Designing a nanobody against a DUF2019 domain protein

The target is a DUF2019 domain-containing protein from Bacteroidota, and the sequence used here may be a single domain of it. The site is mostly helical, with a few loop residues, and mixes hydrophobic side chains with polar and charged ones.

Target sequence: MDTMMTKDNIKTKFLIEAIEWGKAIAVGDKKNVNKLHKKIQDLYTKAKELNHTNVFSELLSDPDENVRLWAATFTLKSFPDLAERTLEDLSKLTSITGLSAKTTLDLWRQGMLNLL

Starting nanobody, 118 residues: ELQLVESGGGLVQAGGSLTVSCAASGRISDFLLLGWSRQAPGKERELVAVIAQSGLIRYADTVKGRFTISRDNAKNTLYLQMNSLKPEDTAMYYCAASRSVLIGADYWGQGTQVTVSG

Co-folded model of the target and the binder:
Amino acid sequence: MDTMMTKDNIKTKFLIEAIEWGKAIAVGDKKNVNKLHKKIQDLYTKAKELNHTNVFSELLSDPDENVRLWAATFTLKSFPDLAERTLEDLSKLTSITGLSAKTTLDLWRQGMLNLL
Amino acid sequence: ELQLVESGGGLVQAGGSLTVSCAASGRISDFLLLGWSRQAPGKERELVAVIAQSGLIRYADTVKGRFTISRDNAKNTLYLQMNSLKPEDTAMYYCAASRSVLIGADYWGQGTQVTVSG
């Protein structure tokens, strides 16, 4: 059922998976980190195929820093100014999220993010 | 699935130096990001250093100027040279590889313990 992936379904799955990804990172559960990362990337690929990528721009203010990190990364191509601001704010954190956001923003500004 | 194995951890006195290594079972040059993270008892995991496929390198402020990340693509090995070590650097050190911008998202090693006494 290819049409089962509505915007709302993508958003709901993404929220669950990004939050669970953050929990797996925090406890060092590398198997679940890898599994959830693949699921999140597959959601993005599917969202691109279905022209639903704007769902991620709706999540840039989510209270969970992992949701914001993934959402901003997936929003860079569509709304670069908004996504860059979100990554700049995240880069101030001392957590894994902070350095990841800083690295992502630097690579994007250098034109080195070809995966988006 | 890529396997990552850290080694070279140990006990070192404050002010000392130590290099930890990460051997990969596959080609590390295929990954957008390689990196090191650490986790001390009772603390959140901290991303310490990142090296991108492009050669871009970034460090956490807490280690900047003291730690050096490098790689040897021919040996499929990632390194972290740690100088001027402090007791606060005591942690389990993990290497990671990612095909995306979110380092530590795809693959992690099992870690190597670094203990700085002092």

Every structure and binding effect here is inferred by computation, and none has been measured. Residues are numbered sequentially along each chain, without an antibody numbering scheme. Each step mutates the template, meaning the best nanobody so far.

Step 1. Is there any binding benefit from A52M? Prediction: None, it is a liability. In CDR2, A52 only grazes the target's L107, and with methionine there the nanobody cannot be placed reliably. There may be too little room for a long side chain.

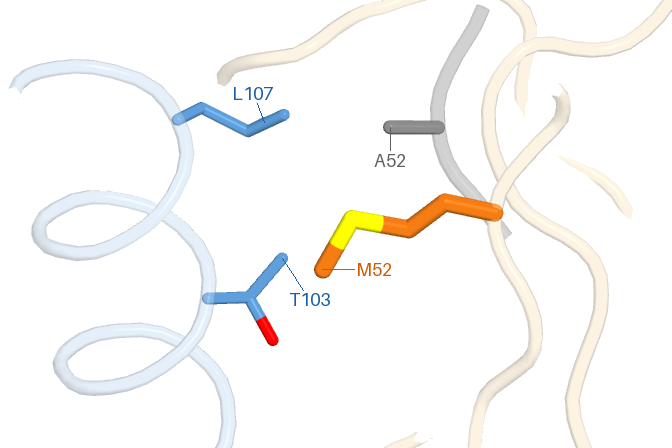
A52M beside target T103 and L107, with the old side chain in gray, the new one in orange and target residues in blue. In every panel, a dashed line is a polar contact in that particular model; only those that persist from model to model count as bonds in the text.

Step 2. Claim: the I103K variant is a better binder than the template. Agree or disagree? Prediction: Disagree; it is expected to bind worse. I103, in CDR3, lightly brushes the target's S100, and the lysine variant has no dependable pose. One possible reason is the cost of bringing a charge into partly buried surroundings.

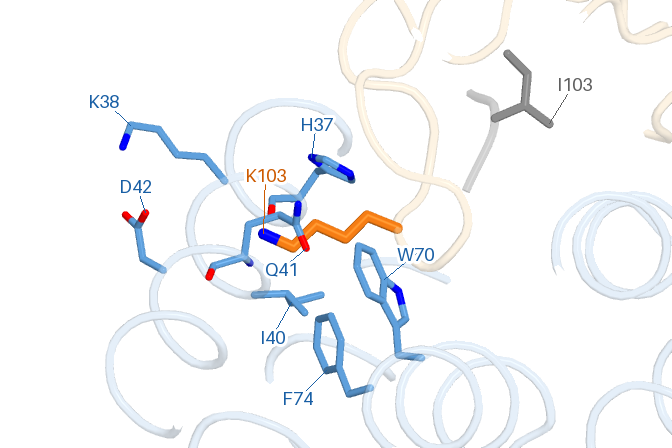
I103K laid onto the template's pose, with target residues including H37, Q41, W70 and F74.

Step 3. How would you describe the impact of L102I on binding? Prediction: Positive, most likely. Leucine at this CDR3 position rests on the target's L69 and W70, and isoleucine keeps both while also reaching W21. Branching closer to the backbone seems to suit this hydrophobic patch. Elsewhere, binder R58 replaces K64 as the positive charge close to the target's K102. L102I enters the template.

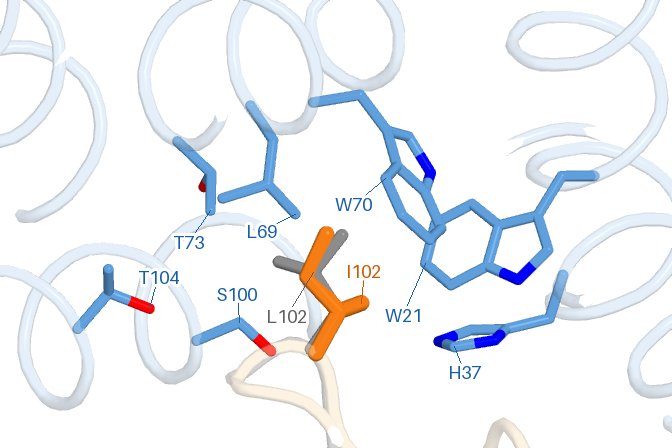
L102I among target residues including W21, L69 and W70.

Step 4. Does V101L improve binding to the target? Prediction: No, it makes modelled binding worse. V101, in CDR3, nestles against the target's T73, T104 and L113, whereas the leucine variant yields no trustworthy placement. Both side chains are hydrophobic, so size or shape is the likelier problem.

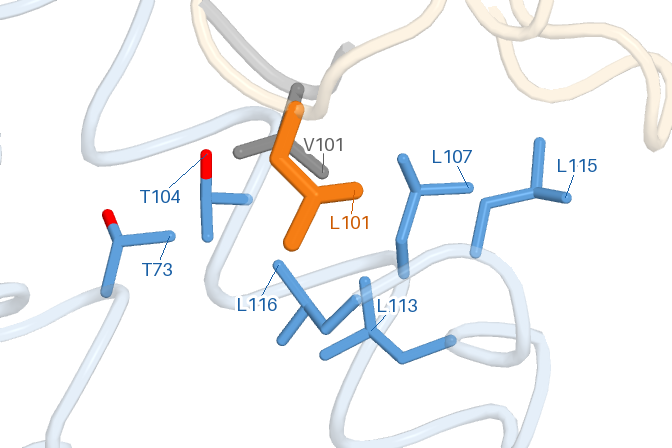
V101L with target residues including T73, T104 and L113.

Step 5. Does R58K+S98I+G104E bring any binding benefit? Prediction: None, it is a major liability. In CDR2, R58 forms a salt bridge with the target's D106 while lying near its like-charged K102. In CDR3, S98 skims target H37, and G104 skims target I25, V33 and N34. The variant cannot be positioned with confidence. Enlarging the small CDR3 residues could crowd the interface, but no single mutation can be blamed.

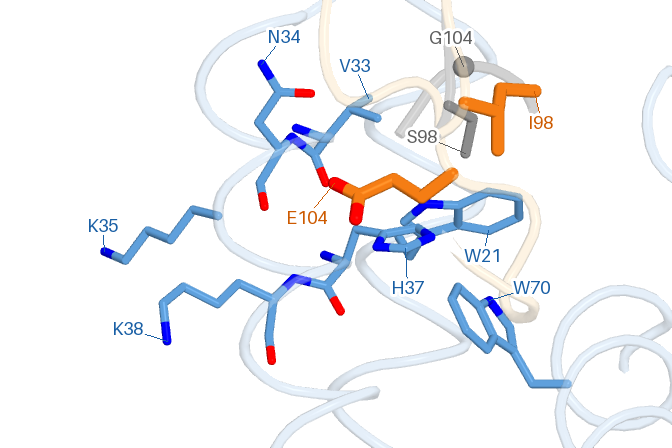
G104E and S98I laid onto the template's pose, with target residues including V33, N34 and H37.

Step 6. Claim: Y59R makes a better binder than the template. Agree or disagree? Prediction: Disagree; computed binding is worse. Y59, in CDR2, has only glancing contact with the target's L99, and the arginine variant's pose is uncertain. So slight a contact does not explain the loss.

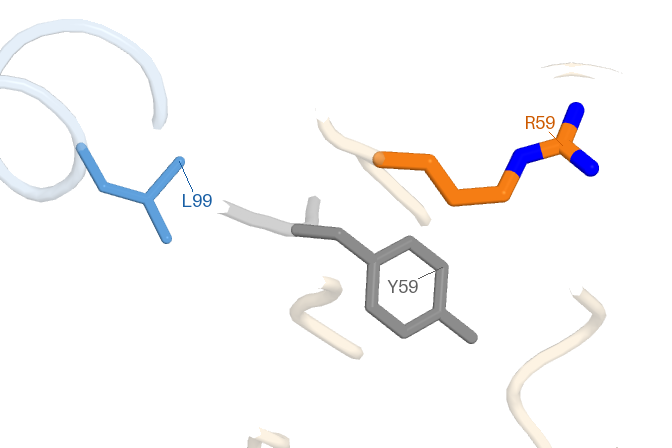
Y59R beside target L99.

Step 7. What impact would you expect from V50L+S54Y+D106S? Prediction: Negative, most likely. In CDR2, V50 lies against the target's L99 and S54 against its M112. The binder's D106, in CDR3, has a backbone hydrogen bond to target N34. No reliable complex emerges for the variant, so we cannot tell which of these contacts suffers.

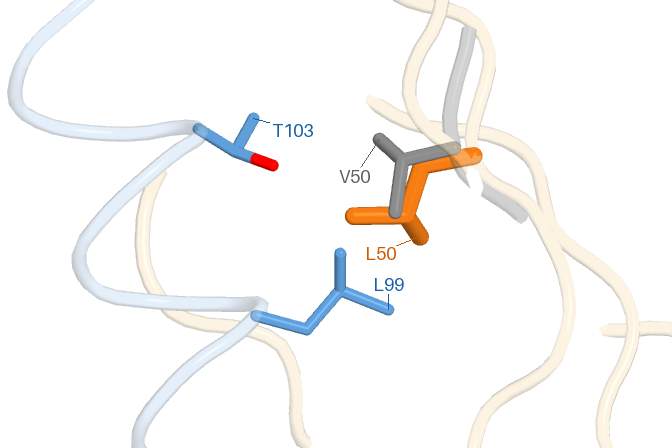
V50L, one of this step's mutations, beside target L99 and T103.

Step 8. Does R99K+I102L+I103F, all in CDR3, improve binding? Prediction: No, it is expected to weaken it. K99 gives up arginine's faint contact with target L116, and F103 only brushes target I25, I96 and S100. L102 keeps the target's L69 and W70 but loses W21, while binder A52 comes off target L107. Undoing step 3 plausibly contributes, though the other mutations may matter too.

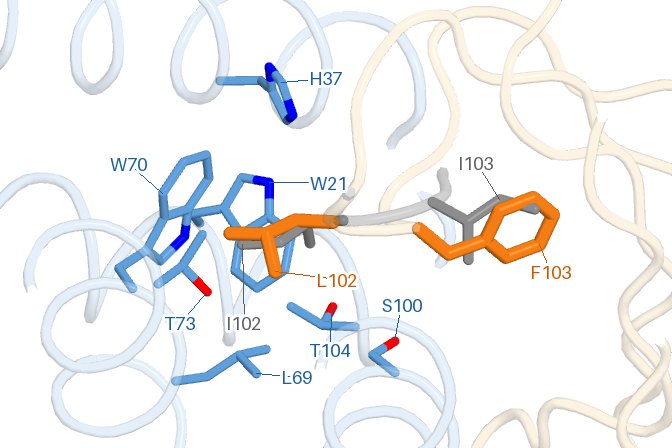
I102L and I103F with target residues including W21, L69, W70 and S100.

Step 9. Is there any binding benefit from Q53R+S54N+I103M? Prediction: Yes, a predicted benefit. In CDR2, position 53 has no lasting target contact before or after, while N54 keeps serine's contact with target M112 and adds a hydrogen bond to Q110. In CDR3, M103 grazes target W21 and I25, where isoleucine grazes W21 and S100, and binder A105 gains a backbone hydrogen bond to target N34. The new bonds may explain the gain, but the mutations are not separated here. All three enter the template.

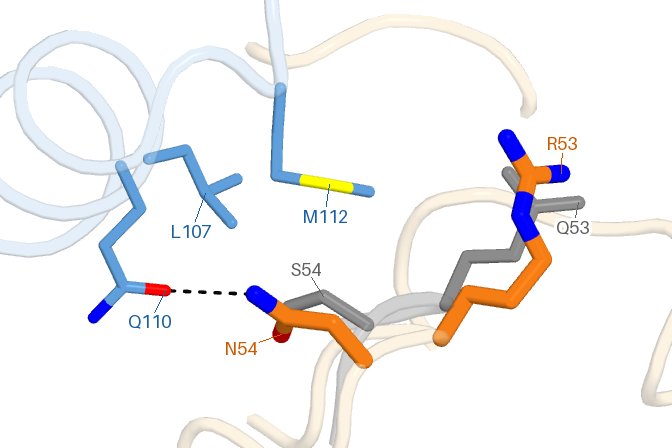
S54N and Q53R with target L107, Q110 and M112.

Step 10. Claim: on this updated template, V101L gives a better binder. Agree or disagree? Prediction: Disagree; it is predicted to bind worse. Leucine keeps valine's contacts with target T104 and L113, reaches T73 and L116, and adds a backbone hydrogen bond to T104. Elsewhere, binder W108 gains target V33, but A105 loses its bond to target N34. Perhaps the larger side chain displaces CDR3, at a cost the added contacts do not repay.

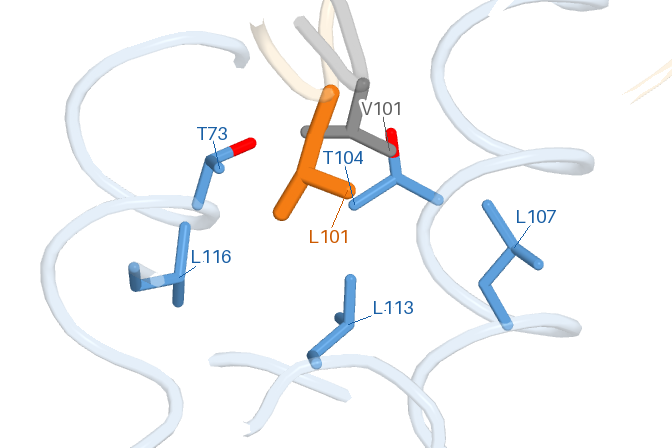
V101L with target T73, T104, L107, L113 and L116.

Step 11. How would you describe the impact of I102F on binding? Prediction: Strongly negative, most likely. In the current template, I102 sits against the target's W21, L69, W70 and T73 and has a backbone hydrogen bond to H37. Phenylalanine keeps those neighbors, but presses against H37 without the bond. The ring may be too bulky to let the backbone settle.

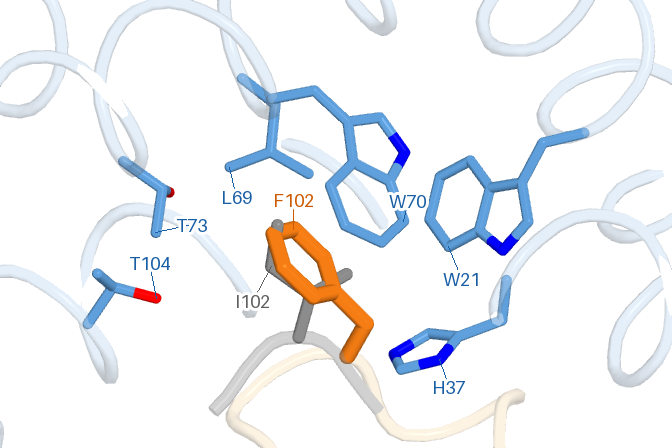
I102F with target residues including W21, H37, L69, W70 and T73.

Step 12. Does R58N improve binding to the target? Prediction: Yes, modelled binding improves greatly. Arginine at this CDR2 position forms a salt bridge with target D106, but also holds a positive charge beside target K102. Neutral asparagine still lies against K102 and hydrogen bonds to the target's T103 and D106. Removing the repulsion while making these bonds appears to be worth more than the salt bridge. R58N enters the template.

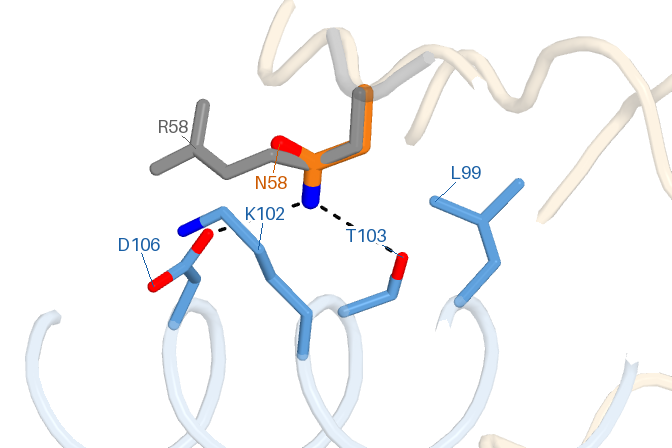
R58N with target L99, K102, T103 and D106.

Step 13. Is any binding benefit to be had from N54M? Prediction: None, it is a liability. Methionine touches the target's L107 and M112 but forfeits asparagine's hydrogen bond to Q110, and binder A52 loses its own contact with L107. This suggests that the polar bond matters more here than added hydrophobic surface.

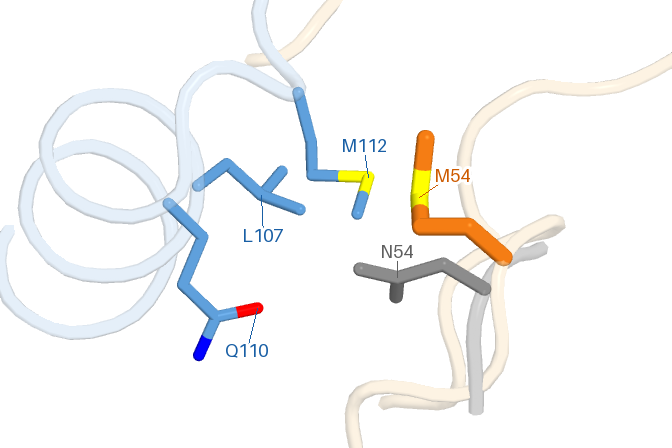
N54M with target L107, Q110 and M112.

Step 14. Claim: the V101I variant binds better than the template. Agree or disagree? Prediction: Disagree; computed binding is worse. Isoleucine stays on target T104, adds a backbone hydrogen bond to it, and trades L113 for L107 and L115. The contacts alone do not explain the loss. Like leucine, however, isoleucine is a carbon larger than valine, which points to a size limit.

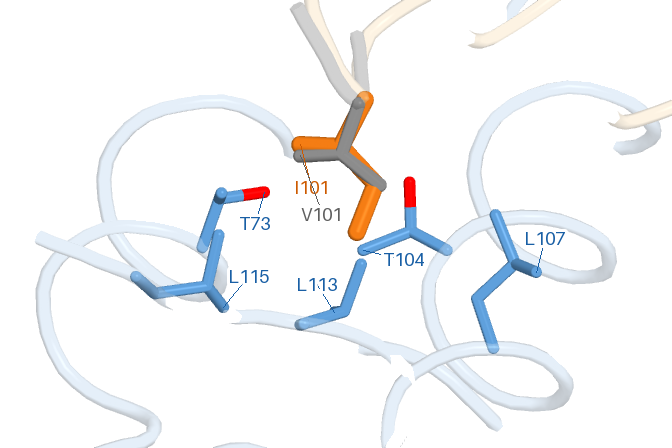
V101I with target T73, T104, L107, L113 and L115.

Step 15. What impact does A105N have on binding? Prediction: Negligible, most likely. A105, in CDR3, has a backbone hydrogen bond to target N34, whereas N105 has one to target H37 and also leans on that residue. The exchange seems roughly even, and the template keeps alanine.

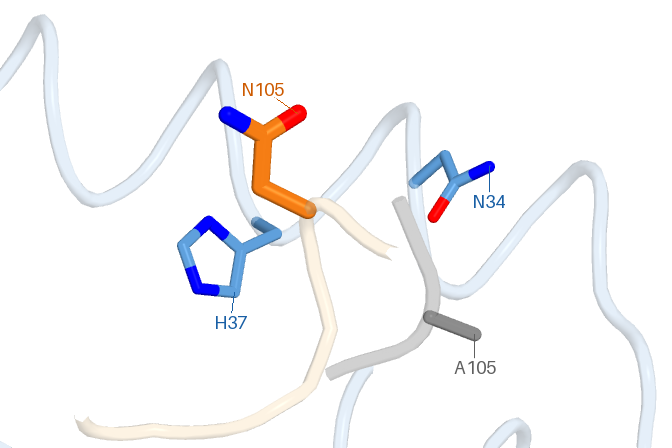
A105N with target N34 and H37, the old binder laid onto the new pose.

Step 16. Does V50L alone improve binding? Prediction: No, it is expected to be roughly neutral. Leucine keeps valine's contact with target L99 and adds T103. Binder A105 also picks up target K30 and V33, and binder W108 picks up target I25. Why these additions bring no gain is unclear, and valine stays. The result hints that the other mutations drive the loss in step 7, although that template differs.

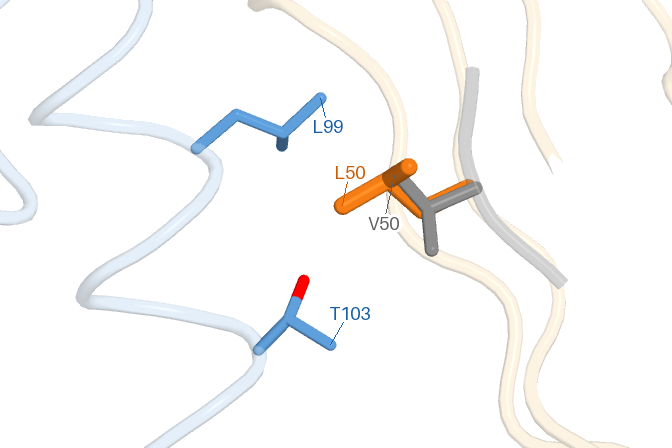
V50L beside target L99 and T103.

Step 17. Is there any binding benefit from I102Y? Prediction: None, it is a severe liability. Tyrosine lies against the target's H37, W70 and T73, but loses W21, L69 and the backbone hydrogen bond to H37. The binder's framework residue R45 also parts from target I96. As with phenylalanine, an aromatic ring appears too large for this spot.

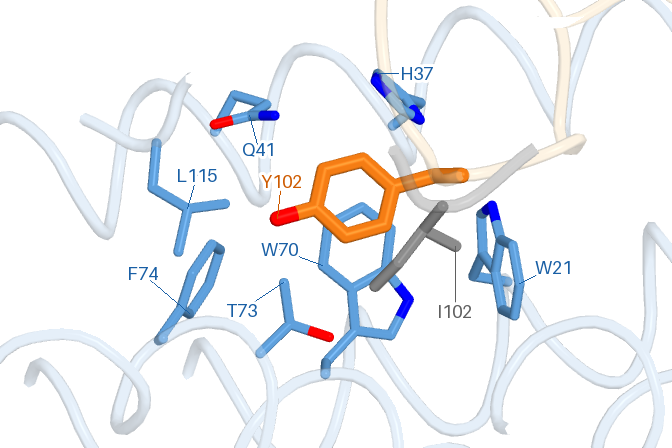
I102Y with target residues including W21, H37, W70 and T73.

Step 18. Claim: Y59L makes a better binder than the template. Agree or disagree? Prediction: Disagree; modelled binding is about equal. Leucine, like tyrosine, only grazes the target's L99. Taken with step 6, this suggests that the ring is dispensable, although arginine is a poor substitute. The template keeps tyrosine.

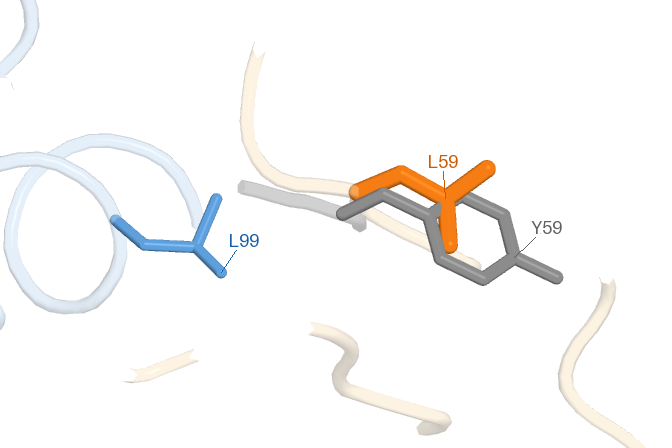
Y59L beside target L99.

The best design overall is the template from step 12, carrying Q53R+S54N+R58N+L102I+I103M. It is predicted to bind far better than the starting nanobody, and its interface is modelled with confidence.

Final sequence: ELQLVESGGGLVQAGGSLTVSCAASGRISDFLLLGWSRQAPGKERELVAVIARNGLINYADTVKGRFTISRDNAKNTLYLQMNSLKPEDTAMYYCAASRSVIMGADYWGQGTQVTVSG

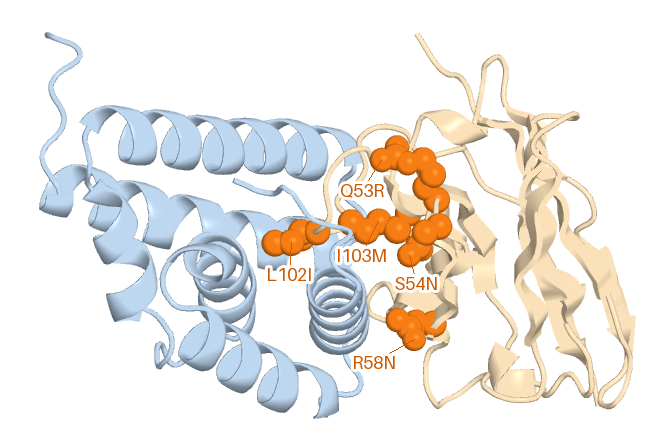
The whole final complex, with the target in pale blue, the binder in pale orange and the side chains that differ from the start as orange spheres.

So what does this target want from a binder? In CDR3, the predictions favor aliphatic side chains of closely matched size: isoleucine at 102, against the target's W21, L69, W70 and T73, and valine at 101, against its T104 and L113. Hydrogen bonds surround this core, from binder S100 to target H37 and Q41, and through backbone contacts linking binder I102 to target H37 and binder A105 and D106 to target N34.

In CDR2, the predictions favor neutral hydrogen-bonding residues: asparagine at 58 for the target's T103 and D106, and asparagine at 54 for its Q110. A small residue at 52 suits target L107. The framework also takes part, with R45 and L47 on target I96 and W108 on target K30 and V33, though no step tests these positions.

Above all, the predictions argue against aromatic rings at binder position 102 and against arginine at 58, beside the target's K102. They also disfavor leucine or isoleucine at 101, methionine at 52 or 54, lysine at 103 and arginine at 59. Extra contacts alone, as at 50 and 101, are no assurance of better predicted binding.